A lone tryptophan, set in a loop among helices and short strands, marks the binding site on this DUF3783 domain-containing protein from Clostridia. Its designed partner is a 63-residue minibinder with three helices. All structures and changes in binding described here are computed predictions, not laboratory measurements.

Target sequence: MNTQPEALLYNFNDPERLRQIRRYLNRQKVKTRIVTAPEFLHPLGYLFEIPGFHPSSQFNLGSNFSDEMIVLKDFSSAQMDDFLAFFRENQIPPVALKAMLTPVTQHWSSIQLHDELSREHTLMHKK

Starting binder: MTEEELEELRKQADIFLDLLAKNPGEPGIVFAPEEYEALKKSGNPEFRKRLEELKEKAREAAQ

In silico complex, binder last:
Amino acid sequence: MNTQPEALLYNFNDPERLRQIRRYLNRQKVKTRIVTAPEFLHPLGYLFEIPGFHPSSQFNLGSNFSDEMIVLKDFSSAQMDDFLAFFRENQIPPVALKAMLTPVTQHWSSIQLHDELSREHTLMHKK
Amino acid sequence: MTEEELEELRKQADIFLDLLAKNPGEPGIVFAPEEYEALKKSGNPEFRKRLEELKEKAREAAQ
């Protein structure tokens, strides 16, 4: 109840689309961070500044992903509903890859999360 | 996983199910494999059943 919701933003290459999303999130008191490719190996908990998490000793110099992605922390059901409605109400193309941070995935890198989220997204669009 | 982590996981599972019910085709959360196993072992068969139902509806809505 008293924790500020947060969002990590990945690979938004359209400056206007990024601006619209960040403006909305800031108005809702959501802390935002743009994550860059060298940071993709850090634990998600580090990127969210959760106490006890430390950066990876290695910067990402290898495989990258270019998909837009958003990782959310501490969103309620109502905040999530409102966030999804924002895209519809403003005719902004939705972000396909969205995930909430979990107790285990906070230990994952952005690479690990993207791989699993992409896999889940593919499964949701089969059969 | 601690009892605190498991409680947070259950809360997030409830948010995810609510999200799927209201927004078919918008999967909003990924659980790690060990988190799925913990939810299954919690003795909540309704979570598994409801998740499969919502995944099916989401696939149909995304067509």

Each round edits the baseline, the best design so far. Edited residues always belong to the binder, and residues numbered above 63 belong to the target.

Round 1 changes isoleucine 15 to methionine and glycine 28 to tyrosine. Ile15, in the first helix, rests on the target's Ser77 and Met100, while Gly28, in the following loop, grazes Lys98 and Ala99. The result is a predicted gain, and both edits enter the baseline. Met15 adds Ser76 to the old contacts. Tyr28 lies against Met80 and Leu84 and forms a backbone hydrogen bond with Met100. Extra buried surface probably helps, though neither edit can be credited alone.

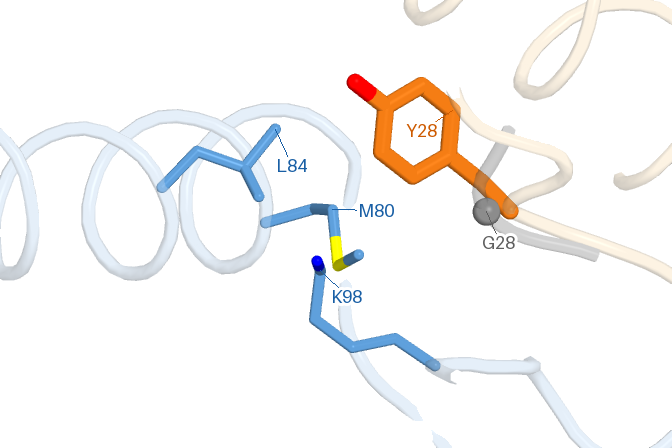
Glycine 28 to tyrosine near Met80, Leu84 and Lys98, with the old residue in gray, the new in orange and the target's residues in blue. Only one of the repeated predictions is pictured each time, with dashes for its possible hydrogen bonds; the text goes by what most predictions agree on, which may be fewer bonds.

Round 2 changes alanine 32 to arginine, at a loop position nestled against the target's Val104 and its tryptophan, Trp108. This design scores far below the baseline. Arg32 keeps both neighbours and makes a salt bridge with Glu116, but the binder's Phe31 leaves Thr102. Accommodating the long side chain seems to cost more than the charge pair returns.

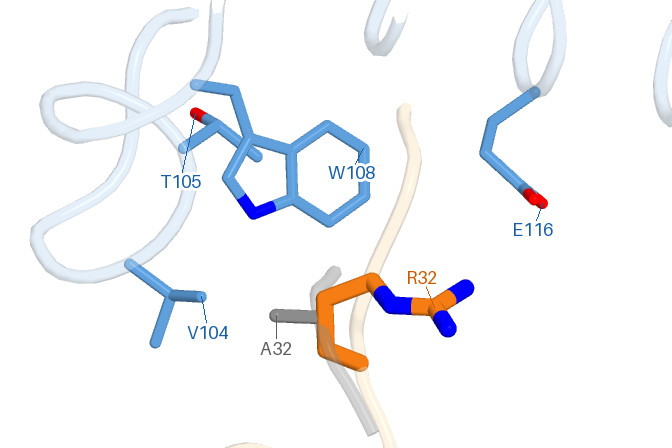
Alanine 32 to arginine, with target Val104, Trp108 and Glu116.

In round 3, the edit is glutamate 35 to aspartate. From the second helix, Glu35 hydrogen bonds to the target's Thr102 and to the backbone of Val104, against which it also packs. The variant is predicted to bind more weakly. Asp35 retains those contacts except the backbone bond. The charge is unchanged, so the likely problem is reach: aspartate is one methylene shorter.

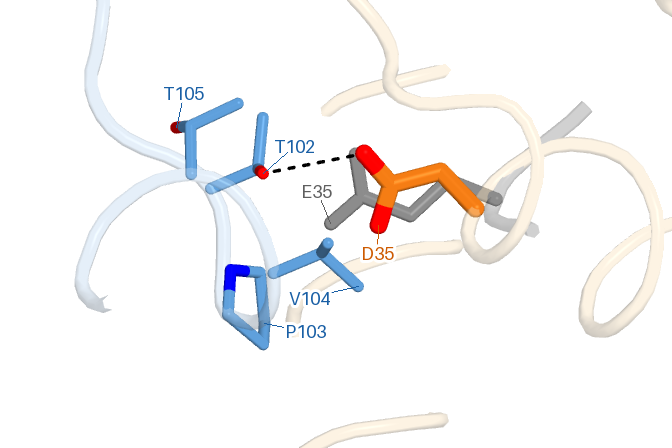
Glutamate 35 to aspartate, beside target Thr102 and Val104.

Round 4 makes two loop edits, proline 27 to phenylalanine and valine 30 to tyrosine. Pro27 sits on the target helix bearing Leu117, Glu120, His121 and Met124, and Val30 touches Trp108, Glu116 and Leu117. A predicted loss follows. Phe27 finds no lasting partner, and Tyr30 only brushes Thr102. One or both rings may be too bulky for the loop to seat.

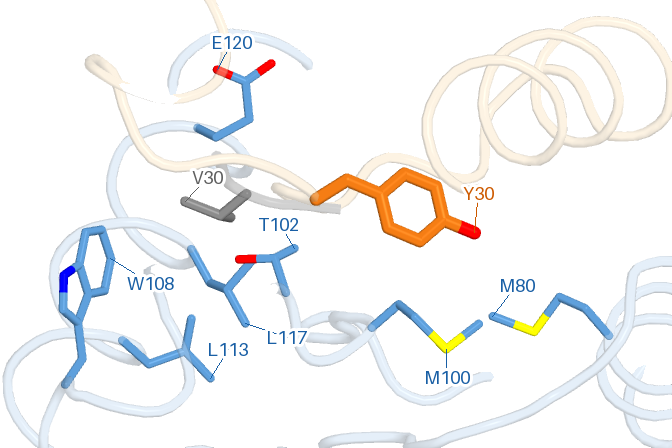
Valine 30 to tyrosine, among target Thr102, Trp108, Leu113 and Leu117.

Round 5 changes glutamine 12 to isoleucine in the first helix. Gln12 hydrogen bonds to the target backbone at Leu101 and leans on Thr102. The edited design is a poorer predicted binder. Ile12 still meets Thr102, but a hydrocarbon side chain cannot make the hydrogen bond, and apparently nothing compensates.

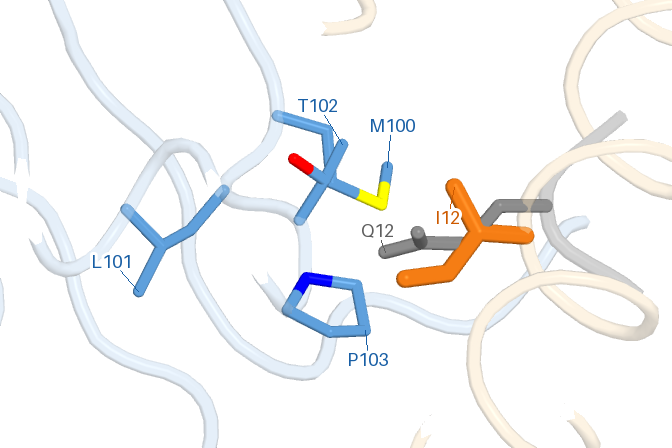
Glutamine 12 to isoleucine, beside target Leu101 and Thr102.

Round 6 combines glutamine 12 to lysine with leucine 19 to serine. Gln12 holds Leu101 and Thr102 as before, while Leu19, two turns along, contacts the target's Met80. The pair scores below the baseline. Lys12 keeps the backbone bond but loses Thr102, and Ser19 gives up Met80 for glancing contact with Asp81 and Leu84. Either loss of packing could be responsible.

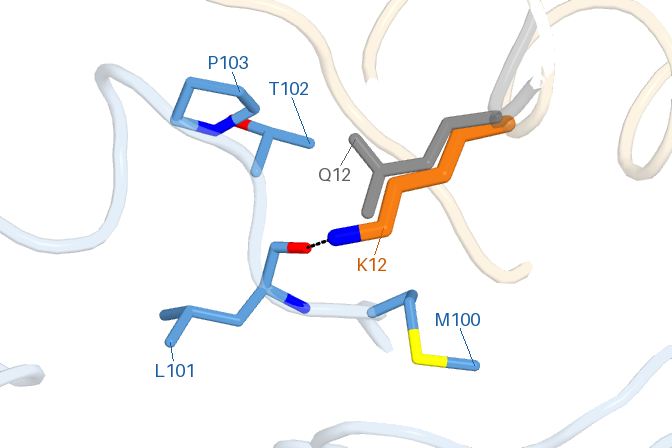
Glutamine 12 to lysine, along the target stretch from Met100 to Pro103.

Round 7 changes phenylalanine 16 to tyrosine and proline 27 to valine. Phe16, in the first helix, has no consistent target contact, and Pro27 lies on Leu117, Glu120, His121 and Met124. The predicted gain is large, and both edits are carried forward.

Tyr16 likewise makes no regular contact, but the loop is seated differently. Val27 now meets Met80, Leu84 and Lys98, while Tyr28 takes over the helical patch that proline occupied. The binder's Glu26 gains packing with Leu84, a salt bridge with Arg88 and a backbone hydrogen bond to Lys98. Removing proline's rigid ring plausibly permits this arrangement, although an indirect contribution from Tyr16 cannot be excluded.

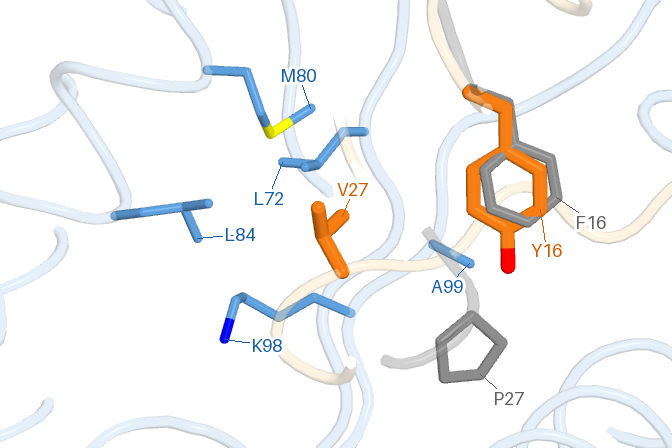
Proline 27 to valine and phenylalanine 16 to tyrosine, with the old binder overlaid on the new pose near target Met80, Leu84 and Lys98.

Round 8 changes phenylalanine 31 to valine and alanine 32 to proline. In the loop, Phe31 covers the target's Thr102, and Ala32 adjoins Val104 and Trp108. This is expected to be a much weaker binder. Pro32 adds Thr105, but Val31 loses touch with the target, and the binder's Val27 leaves Met80 and Leu84. The lost ring, the constrained backbone or both may unsettle the loop.

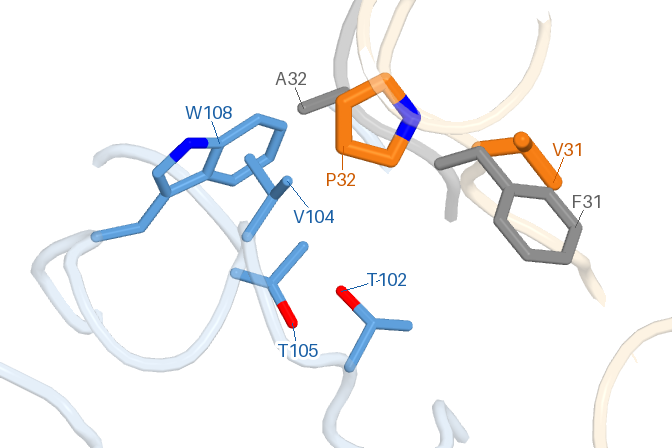
Alanine 32 to proline and phenylalanine 31 to valine, with target Thr102, Val104 and Trp108.

Round 9 changes valine 30 to tyrosine on its own. In the current baseline, Val30 fits among the target's Trp108, Leu113 and Leu117. The outcome is a large predicted loss. Tyr30 touches Trp108 and Glu116 but neither leucine, and the binder's Ala32 and Glu26 lose Trp108 and Arg88, respectively. This hydrophobic recess appears too small for a ring with a polar tip.

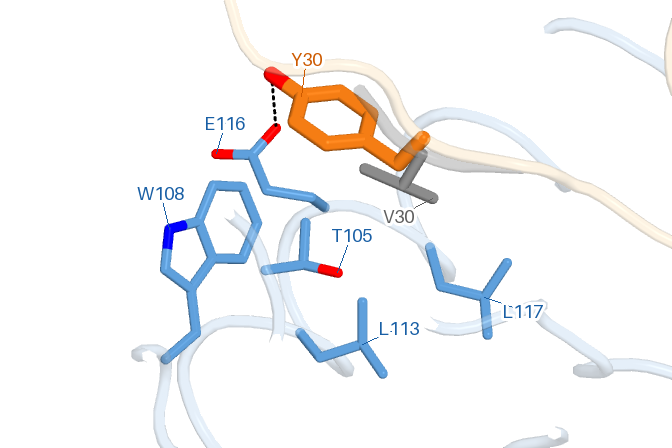
Valine 30 to tyrosine, with target Trp108, Leu113, Glu116 and Leu117.

Round 10 pairs glutamate 34 to aspartate with glutamine 63 to isoleucine. Glu34, in the second helix, lies against the target's Val104, and the terminal Gln63 skims Lys126 and Lys127. The design scores below the baseline. Neither replacement keeps a stable contact. Losing the packing on Val104 may matter, but the two effects cannot be separated.

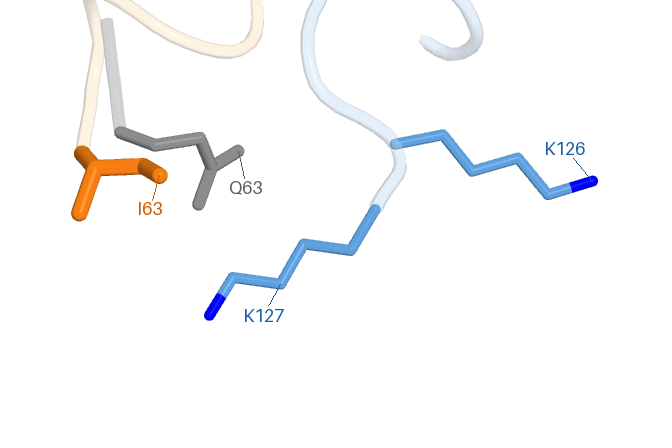
Glutamine 63 to isoleucine, near target Lys126 and Lys127.

Round 11 changes tyrosine 28 to tryptophan. Tyr28 pairs its backbone with the target strand at Lys98 and Met100, lays its ring on Leu117, Glu120, His121 and Met124, and hydrogen bonds to His121. The variant is predicted to bind far more weakly. Trp28 keeps the packing and even reaches His125, but the hydrogen bonds disappear. The larger ring probably pushes the backbone out of alignment with the strand.

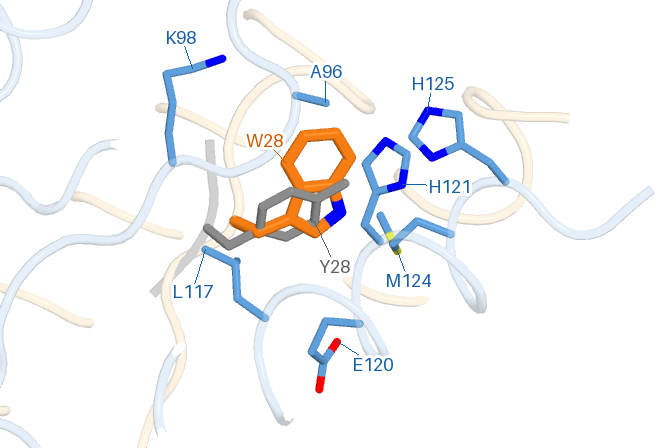
Tyrosine 28 to tryptophan, with target Lys98, His121, Met124 and His125.

In round 12, the edit is alanine 62 to leucine, at the end of the third helix, where alanine has no regular target partner. The design is a better predicted binder and becomes the baseline. Leu62 reaches the target's Met124 and His125, likely burying more surface at the edge of the interface while leaving the rest undisturbed.

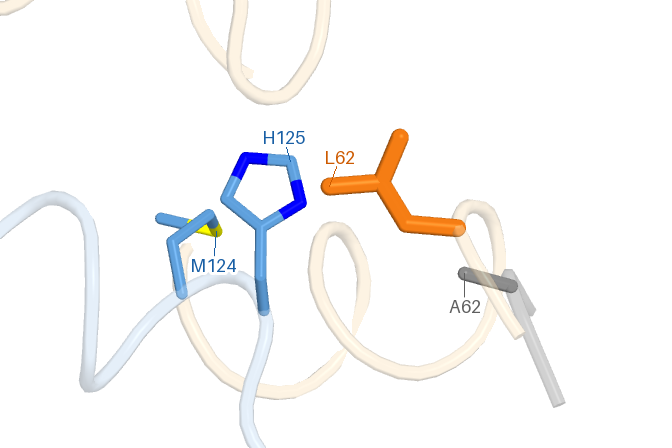
Alanine 62 to leucine, beside target Met124 and His125.

Round 13 changes lysine 55 to arginine and glutamine 63 to isoleucine. Lys55, in the third helix, forms a salt bridge with the target's Glu120 and touches Met124. Gln63 now hydrogen bonds to the backbone of Lys126. Together the edits bring a predicted loss. Arg55 preserves lysine's contacts, whereas Ile63 trades the bond for packing against Lys127. That trade is the more visible suspect, though it is not tested alone.

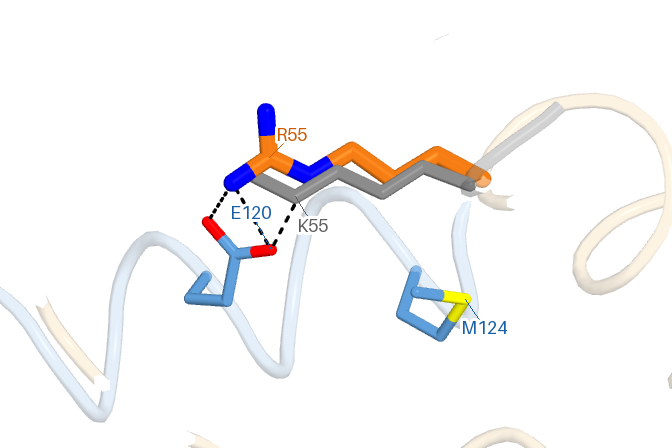
Lysine 55 to arginine, with target Glu120 and Met124.

Round 14 changes glutamate 26 to lysine and glutamate 35 to isoleucine. Glu26 engages the target's Leu84, Arg88 and Lys98, while Glu35 bonds to Thr102 and Val104. The result is a far poorer predicted binder. Lys26 keeps Leu84 and Lys98 but, being positive, cannot pair with Arg88. Ile35 retains only packing on Val104, and the binder's Val30 slips off both leucines. Polar anchors on either side of the loop may therefore help hold its middle in place.

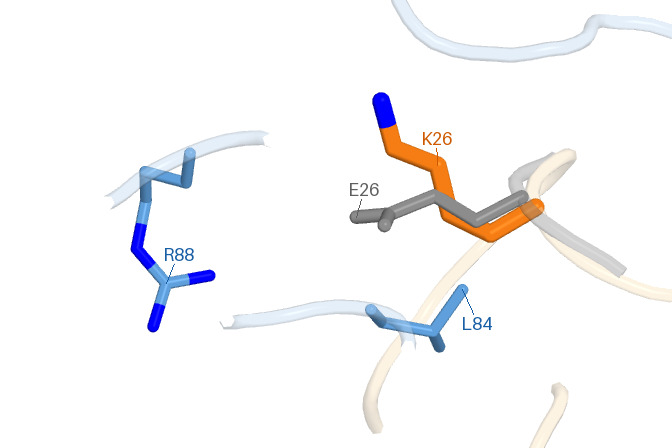
Glutamate 26 to lysine, near target Leu84 and Arg88.

Round 15 changes glutamine 12 to tyrosine, replacing the side chain that bonds to the target's Leu101 backbone and touches Thr102. Predicted binding is about the same, and the baseline keeps glutamine. Tyr12 loses the bond but spreads across Met100, Thr102 and Pro103. Broader packing seems to supply the compensation that isoleucine lacked.

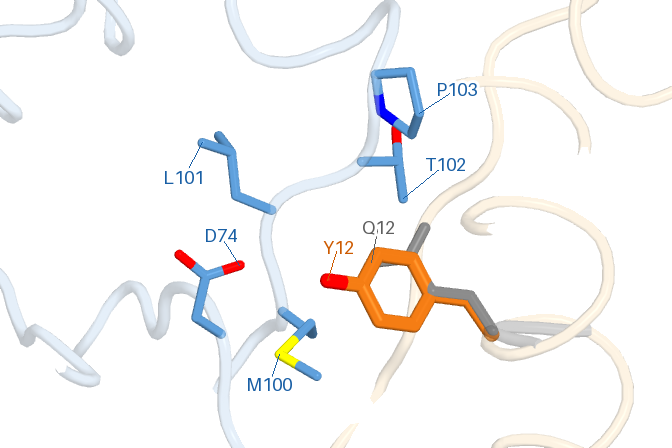
Glutamine 12 to tyrosine, with target Met100, Thr102 and Pro103.

Round 16 changes glutamate 26 to tryptophan and glutamate 35 to phenylalanine. The first glutamate supplies the salt bridge to the target's Arg88, and the second the hydrogen bonds to Thr102 and Val104. The design scores far below the baseline. The binder cannot be placed reliably, so no new contacts are available to explain the result. Losing both polar anchors and adding bulk are plausible causes.

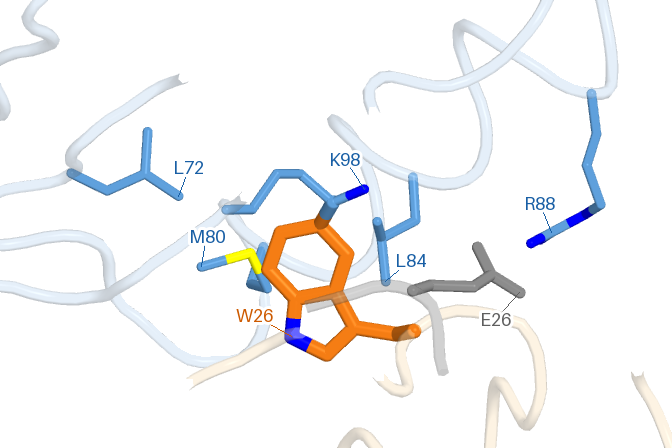
Glutamate 26 to tryptophan, with target Leu84, Arg88 and Lys98.

Round 17 combines glutamate 34 to glutamine with arginine 59 to lysine. Glu34 rests on the target's Val104, while Arg59, in the third helix, touches Met124 and bonds to the Lys126 backbone. The pair scores about level with the baseline and is not adopted. Gln34 only grazes Val104, and Lys59 keeps Met124 without the bond. These peripheral contacts may contribute little.

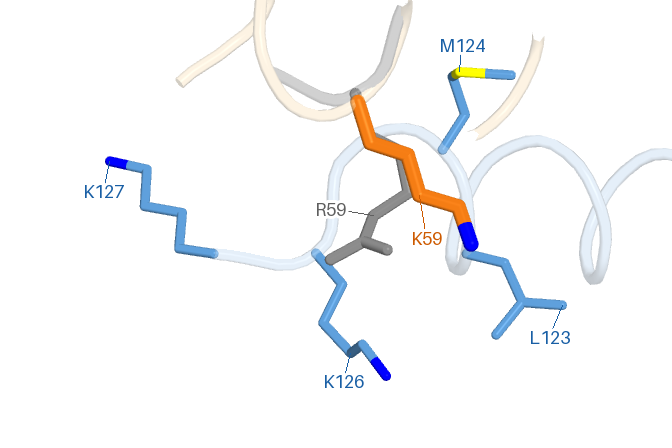
Arginine 59 to lysine, near target Met124 and Lys126.

Round 18 changes glutamine 12 to isoleucine and alanine 32 to arginine. Gln12 contacts the target's Leu101 and Thr102, and Ala32 sits against Val104 and Trp108. This is expected to be a weaker binder. Ile12 again loses the backbone bond. Arg32 keeps its neighbours but forms no salt bridge, while the binder's Val30 leaves both leucines and Phe31 leaves Thr102. Each edit was unfavorable alone on an earlier baseline, so both probably contribute.

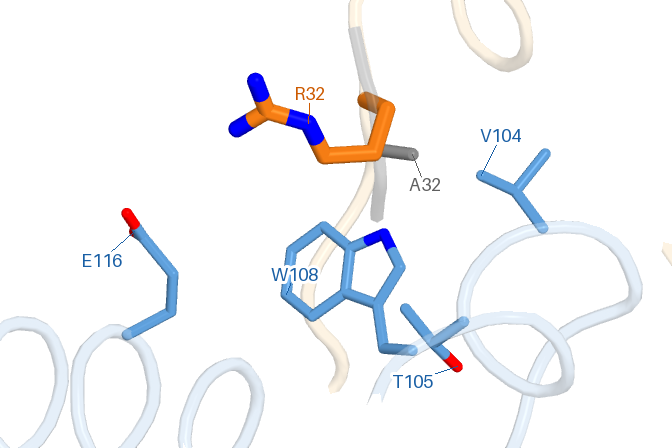
Alanine 32 to arginine, among target Val104, Thr105, Trp108 and Glu116.

The best design overall is the baseline from round 12, carrying Met15, Tyr16, Val27, Tyr28 and Leu62. It is predicted to bind far more tightly than the starting binder, and its interface is modelled with confidence.

Final binder: MTEEELEELRKQADMYLDLLAKNPGEVYIVFAPEEYEALKKSGNPEFRKRLEELKEKAREALQ

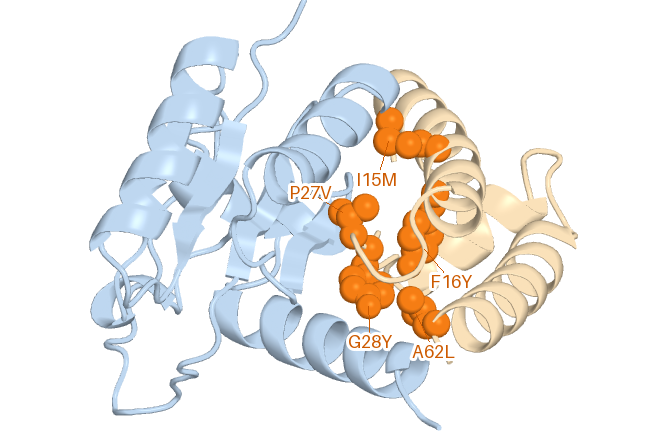
The final complex, with the target in pale blue, the binder in pale orange and side chains that differ from the start as orange spheres.

Against this target, the predictions favor a binder loop that pairs its backbone with the strand at Lys98 and Met100 and carries side chains of closely matched size. Tyrosine at position 28 combines packing with a hydrogen bond to His121, and valine at 27 accompanies that seating. Position 30 suits a compact hydrophobic residue among Trp108, Leu113 and Leu117, and position 32 a small one. Glutamates flank this segment, with Glu26 facing Arg88 and Glu35 long enough to reach both Thr102 and the Val104 backbone.

On the helices, the predictions favor either a hydrogen bond donor or a broad ring at position 12, and leucine at 62 to reach Met124 and His125. Hydrophobic residues at 15 and 19 and glutamine at 63 have support only from paired edits. The changes to avoid are oversized side chains at 28, 30 and 32, a shorter or nonpolar residue at 35, and any trade of a hydrogen bond to the target's central backbone for little new packing.